The starting design is a 67-residue minibinder modelled against the bacterial XisI protein.

Target sequence: MDKMILYRQNIKRILEEYACLSTGEQEVEAQLSFDDEHGHYQLMHVGWQKQHRVYGSVIHMDLKDGKVWIQHNGTEADLAEELMAAGVAREDIVLGFRSPAVRQFTGYAAA

Starting binder: RLNIFFYNPKRKRRFIRRAYRYLLDFISGKPTLNPKYKTPEAFLRALIRQDLYSDELIMLVIRYIKR

Structure prediction before any mutation:
Amino acid sequence: MDKMILYRQNIKRILEEYACLSTGEQEVEAQLSFDDEHGHYQLMHVGWQKQHRVYGSVIHMDLKDGKVWIQHNGTEADLAEELMAAGVAREDIVLGFRSPAVRQFTGYAAA
Amino acid sequence: RLNIFFYNPKRKRRFIRRAYRYLLDFISGKPTLNPKYKTPEAFLRALIRQDLYSDELIMLVIRYIKR
């Protein structure tokens, strides 16, 4: 099996699980955006908590050059560990929210 | 809830401020009250994996560990 197919499936499953978990608020919607052509995968929250606007990316992952980039993690979860548990190799995970200088110390791929 | 950090920027700032306080105690040699961070390396792993802390804080911890 092409690992790109496996990694795409793993990204989507993780985002779908968080979409199901994340909406305890009646007026906040979890919105999934999957762009297979460009390898961009997002979960957003959109809505209102009383008078406060809820709008933003919750999780953003890219599939890029055979690697999974965690571009944003707005949760307390360790998404890199979840990706590895799903079958993504450690050397194929990049913490994209860290600068190139800091990525050398993550224990994941620098790029 | 997973999205609580998005909805409440004051809560996010409090969480970050606690991490800075823990870092200062840790590098000054004070006993830690948080058993999760028994070593500098464990503290670094906790900080570096979360998209909550600035690269500046991460580099301070790295500099401390490598001194």

The binder's second and third helices and the loop between them gather around target R98, with nonpolar side chains resting on a target helix that carries V102, F105 and T106. Near the binder's N terminus, F6 lies against target G74, and Y7 against target H45, Q49 and V54. All structures and binding effects here are computed, not measured.

Each round modifies the best design so far, called the reference. Substituted residues belong to the binder, and the partners they contact belong to the target.

## Round 1: D55W

D55, in the third helix, forms a salt bridge with R98, hydrogen-bonds to the side chain and backbone of S99, and touches V102. In models of the complex, the D55W variant binds less favorably than the reference. Its placement is uncertain, but a bulky, neutral ring probably cannot replace the carboxylate's polar bonds.

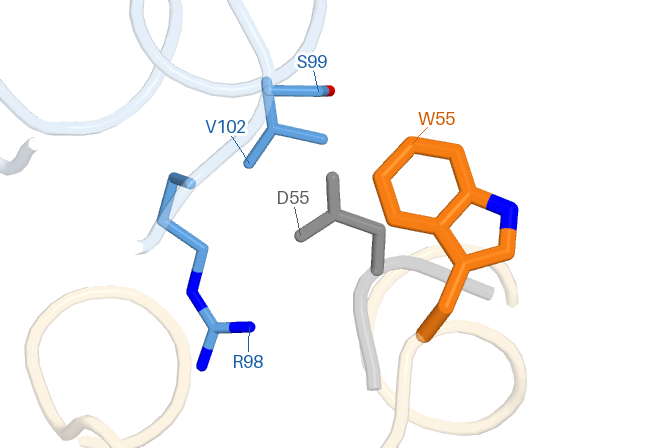
D55W is shown with the old side chain in gray, the new one in orange, and target R98, S99 and V102 in blue. Each close-up shows one of several predicted models, with close polar atoms joined by dashes; only those that persist from model to model count as bonds in the text.

## Round 2: I58K

I58, a turn further along, rests on R98 and V102. The I58K substitution greatly weakens predicted binding. No reliable pose emerges, though lysine would put a positive charge beside R98 at a site of nonpolar packing.

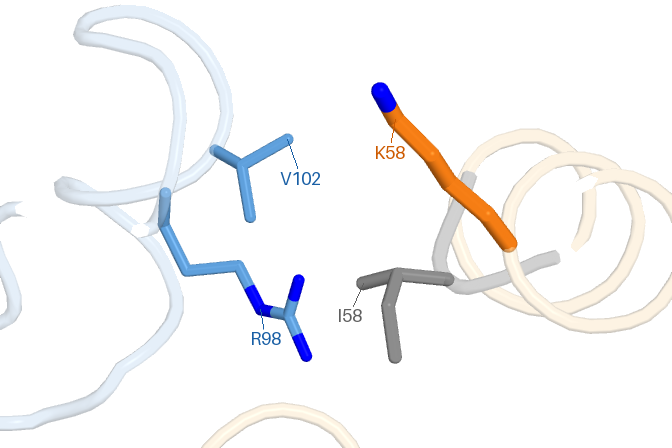
I58K is shown with target R98 and V102.

## Round 3: N3T and L47D

Loop residue N3 has no steady partner, while L47 in the second helix hydrogen-bonds to R98 through its backbone. Following N3T and L47D, predicted affinity decreases. The new contacts are uncertain, and the old ones offer little explanation, since neither involves the side chains replaced.

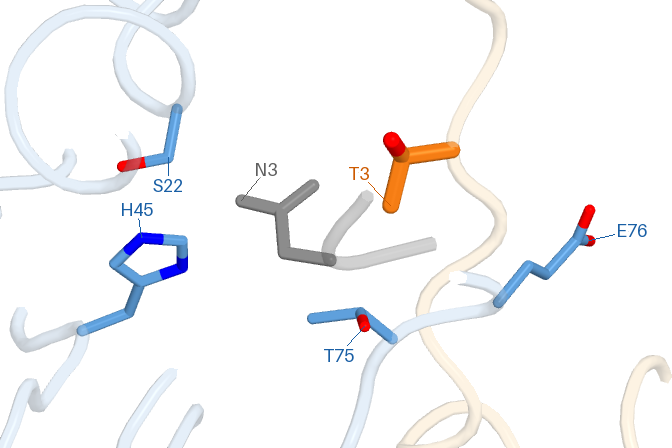
N3T, overlaid on the reference pose, is shown with target S22, H45, T75 and E76.

## Round 4: D55A

D55A removes the carboxylate that engages R98 and S99. The modelled variant binds less favorably than the reference, with no dependable placement. Since small and large replacements both fall short, the lost charge and hydrogen bonds are a likelier cause than crowding.

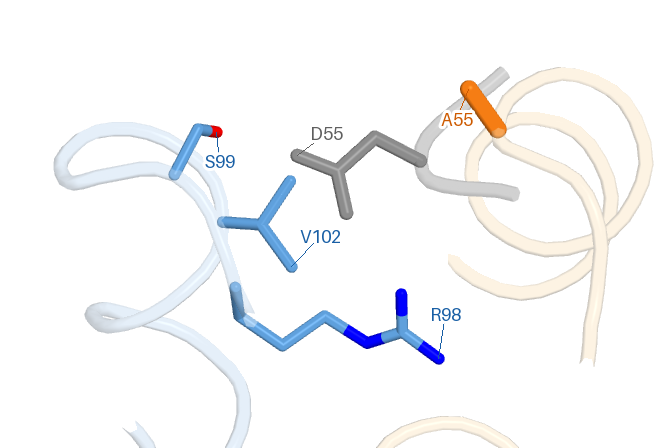
D55A is shown with target R98, S99 and V102.

## Round 5: F5A, F6V and I62L

In the N-terminal loop, F5 grazes G74 and F6 lies against it, while I62 in the third helix meets F105. Together, F5A, F6V and I62L weaken predicted binding. The pose is unresolved. Losing two aromatic surfaces may matter, but the three effects cannot be separated.

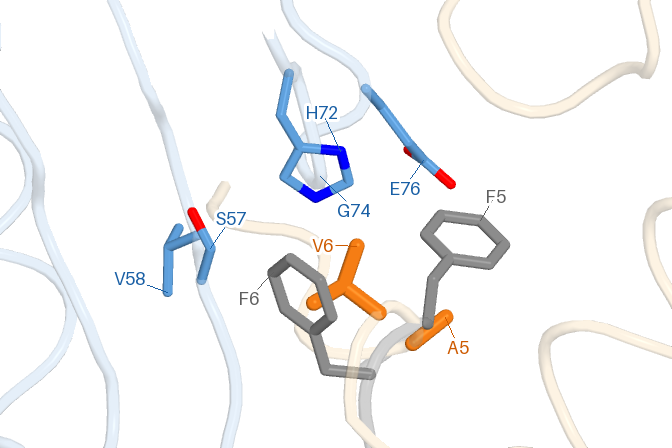
F5A and F6V are shown with target V58, H72, G74 and E76.

## Round 6: F6Y, D51S and Y53R

F6 touches G74. Between the helices, D51 hydrogen-bonds to H72 and the N73 backbone and contacts F97, while the Y53 backbone bonds to R98. With all three substituted, computed affinity falls. The geometry is uncertain, but serine may be too short to keep the aspartate's bonds.

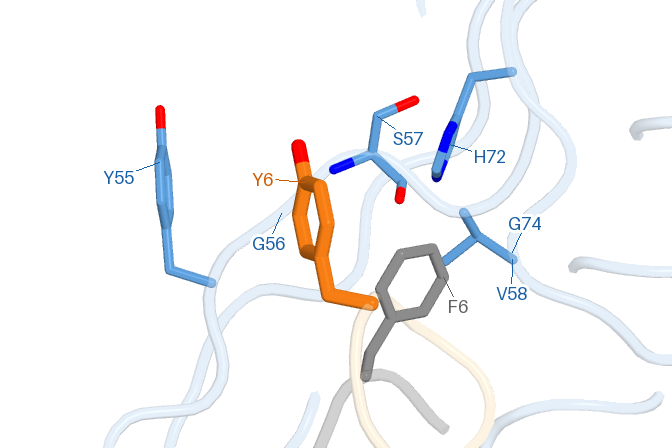
F6Y, overlaid on the reference pose, is shown with target G56, V58, H72 and G74.

## Round 7: Y7G and D51H

Y7G removes the ring lying against H45, Q49 and V54, and D51H replaces the acid bonded to H72 and N73. The variant is predicted to bind less favorably than the reference. It cannot be placed reliably, and either lost packing or disrupted hydrogen bonds could be responsible.

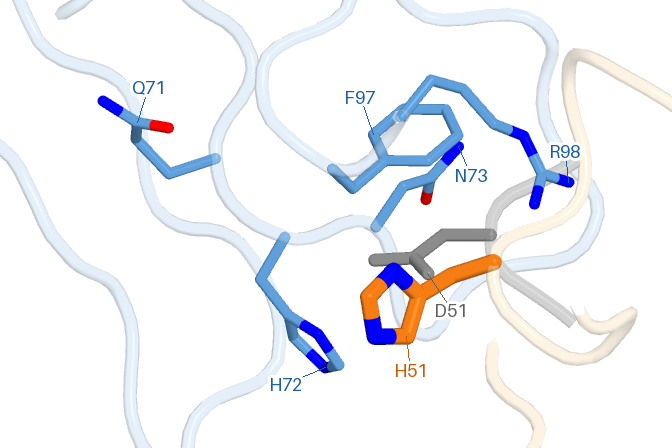
D51H is shown with target H72, N73, F97 and R98.

## Round 8: I58Q

I58Q puts a neutral amide where isoleucine meets R98 and V102. The substitution sharply weakens predicted binding and leaves the pose in doubt. Because glutamine and lysine both fare badly, the loss of hydrophobic character seems a better explanation than charge alone.

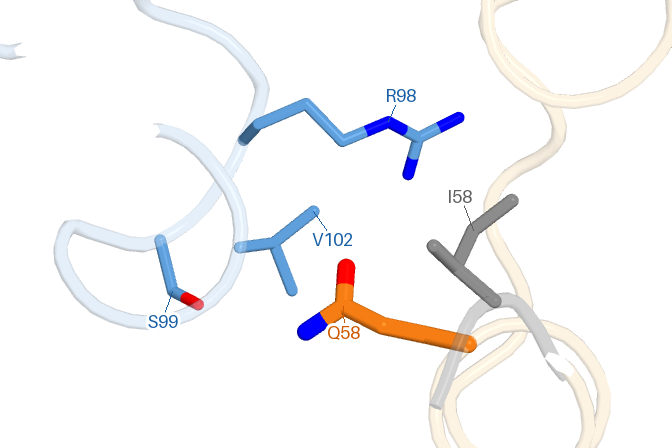
I58Q, overlaid on the reference pose, is shown with target R98, S99 and V102.

## Round 9: M59L and I62V

Along the third helix, M59 touches V102 and I62 touches F105. After M59L and I62V, predicted affinity is roughly maintained. Both new residues keep the same partners, suggesting that this surface accepts several nonpolar shapes. The starting design remains the reference.

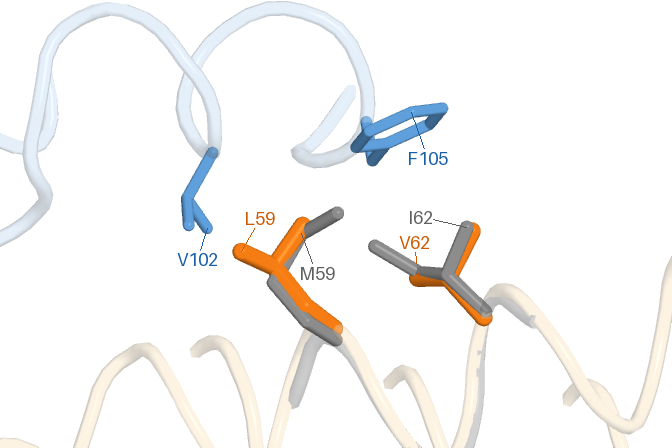
M59L and I62V are shown with target V102 and F105.

## Round 10: R11L, Q50I and D51E

R11, in the first helix, has no steady partner. Loop residue Q50 bonds to the E76 backbone and, through its own backbone, to R98, while D51 engages H72, N73 and F97. In the modelled complex, the triple variant binds more favorably and becomes the reference.

L11 makes no steady contact either, and I50 keeps only the R98 bond. E51 retains the aspartate's contacts and adds packing against H72. Elsewhere, binder N3 gains hydrogen bonds and packing with E76, and binder F6 leaves G74. Glutamate's longer reach may help, although its effect is not isolated.

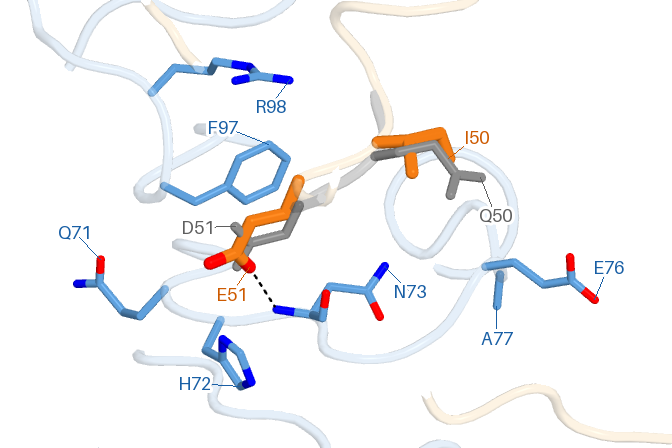
D51E and Q50I are shown with target H72, N73, E76, F97 and R98.

## Round 11: F15L and R49K

F15, in the first helix, brushes E76. R49, in the second, forms salt bridges with D78 and E81 and leans on Y108. F15L and R49K together strengthen predicted binding, and both are carried forward.

L15 still only brushes E76, and K49 keeps both salt bridges without touching Y108. Binder F5 settles onto G74, while binder F6 loses a contact with V54. These shifts do not clearly explain the gain.

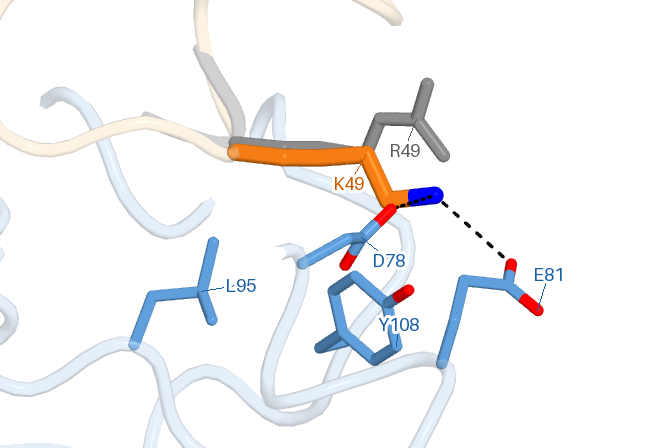
R49K is shown with target D78, E81, L95 and Y108.

## Round 12: I50Q

I50 contributes only a backbone bond to R98, and I50Q restores the starting residue. Computed affinity increases, making this variant the reference. Q50 again hydrogen-bonds to the E76 backbone and also packs against that residue. Binder I58 regains V102, while binder F5 loses its packing on G74. The amide probably helps by supplying a bond that isoleucine's side chain cannot.

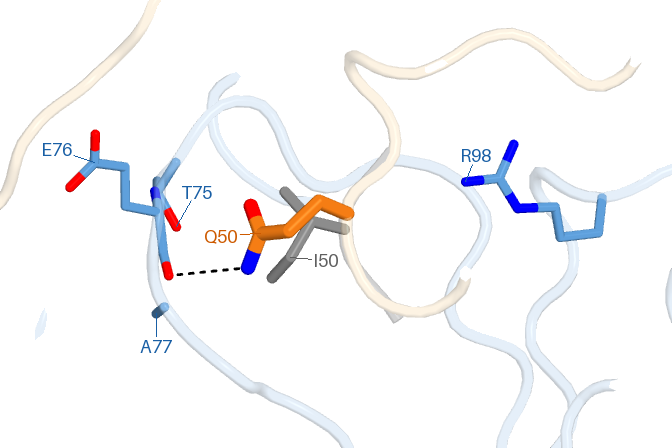
I50Q is shown with target T75, E76, A77 and R98.

## Round 13: L47P

L47 bonds to R98 through its backbone. The modelled L47P variant binds far less favorably than the reference. That bond survives and binder D55 adds packing on S99, but binder Q50 loses its bond to E76 and binder I58 its contact with R98. Proline, which lacks a backbone amide hydrogen, plausibly distorts the second helix and displaces nearby residues.

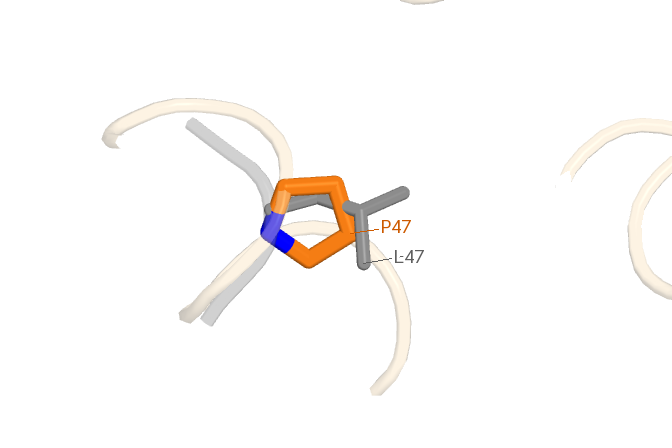
L47P is shown with no target residue near enough to draw.

## Round 14: L2S and I58M

L2, in the N-terminal loop, lies against Y18 and T75, and I58 against R98 and V102. L2S and I58M leave predicted binding about as it is, so the reference stands.

S2 shifts to E76 and A77, and M58 keeps only R98. Binder L47 loses its R98 bond, and binder D55 packs against S99 instead of R98. Methionine may be tolerated because it is still hydrophobic.

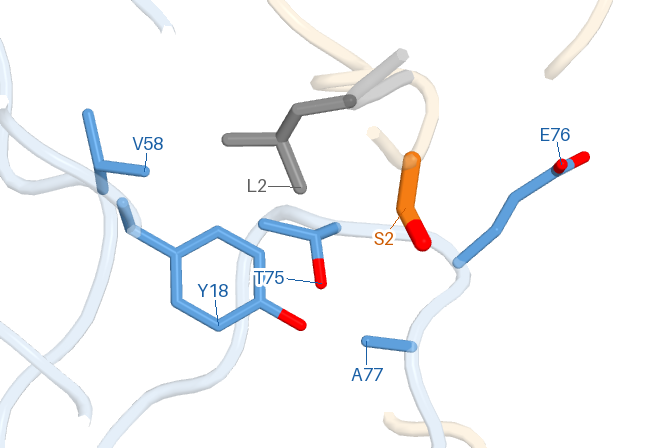
L2S is shown with target Y18, T75, E76 and A77.

## Round 15: K49Y and Y53D

In the reference, K49 pairs with D78 and the Y53 backbone bonds to R98. Following K49Y and Y53D, predicted affinity drops steeply, and no trustworthy pose remains. Tyrosine cannot form the salt bridge, and aspartate might unsettle the loop, so either could contribute.

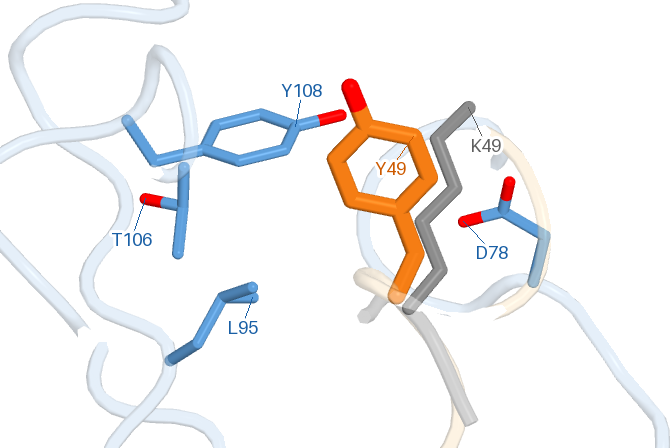
K49Y is shown with target D78, L95, T106 and Y108.

## Round 16: I48D and D55W

I48, in the second helix, nestles against V102, F105 and T106 while its backbone bonds to R98. D55 engages R98, S99 and V102. The double variant is predicted to bind far less favorably than the reference. Its pose is uncertain, but a charge on the largely nonpolar patch probably compounds the penalty seen for D55W alone.

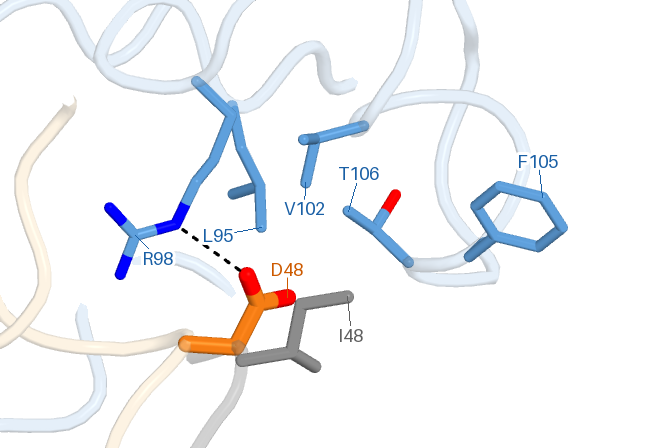
I48D is shown with target R98, V102, F105 and T106.

## What the target favors

The best design is the round 12 variant, which carries R11L, F15L, R49K and D51E. It has a confidently modelled interface and is predicted to bind far better than the start.

Final binder: RLNIFFYNPKLKRRLIRRAYRYLLDFISGKPTLNPKYKTPEAFLRALIKQELYSDELIMLVIRYIKR

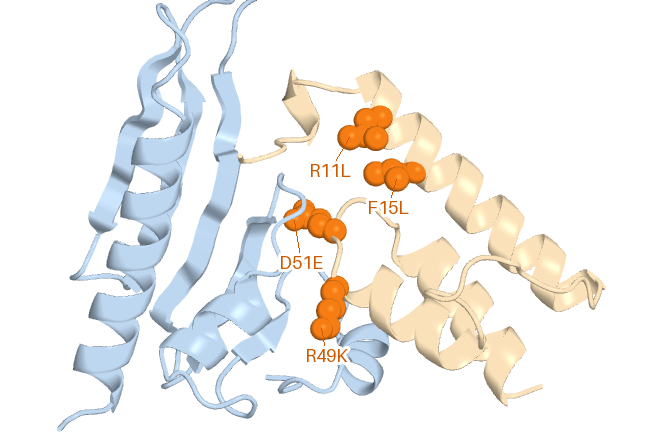
The final complex is shown with the target in pale blue, the binder in pale orange, and side chains that differ from the start as orange spheres.

The predictions favor a binder that surrounds target R98, with backbone hydrogen bonds from positions 47, 48, 50 and 53 and an aspartate at 55 that also bonds to target S99. Hydrophobic side chains at 48, 58, 59 and 62 cover the target helix around V102 and F105, with some apparent freedom of shape at the last three.

On the polar side, they favor glutamine at 50 for the backbone of target E76. An acid at 51 for target H72 and N73 and a positive charge at 49 for target D78 also appear suitable, although glutamate and lysine are only tested alongside other substitutions. The binder's N-terminal loop extends the interface, with N3 and F5 bonding backbone to backbone with target E76 and G74, and the F6 and Y7 rings lying near target H45.

The predictions argue against removing the acid at 55, placing polar residues at 58, or putting proline at 47. Less directly, the combined substitutions caution against an acid at 48, loss of the charge at 49, and removal of the N-terminal aromatic rings.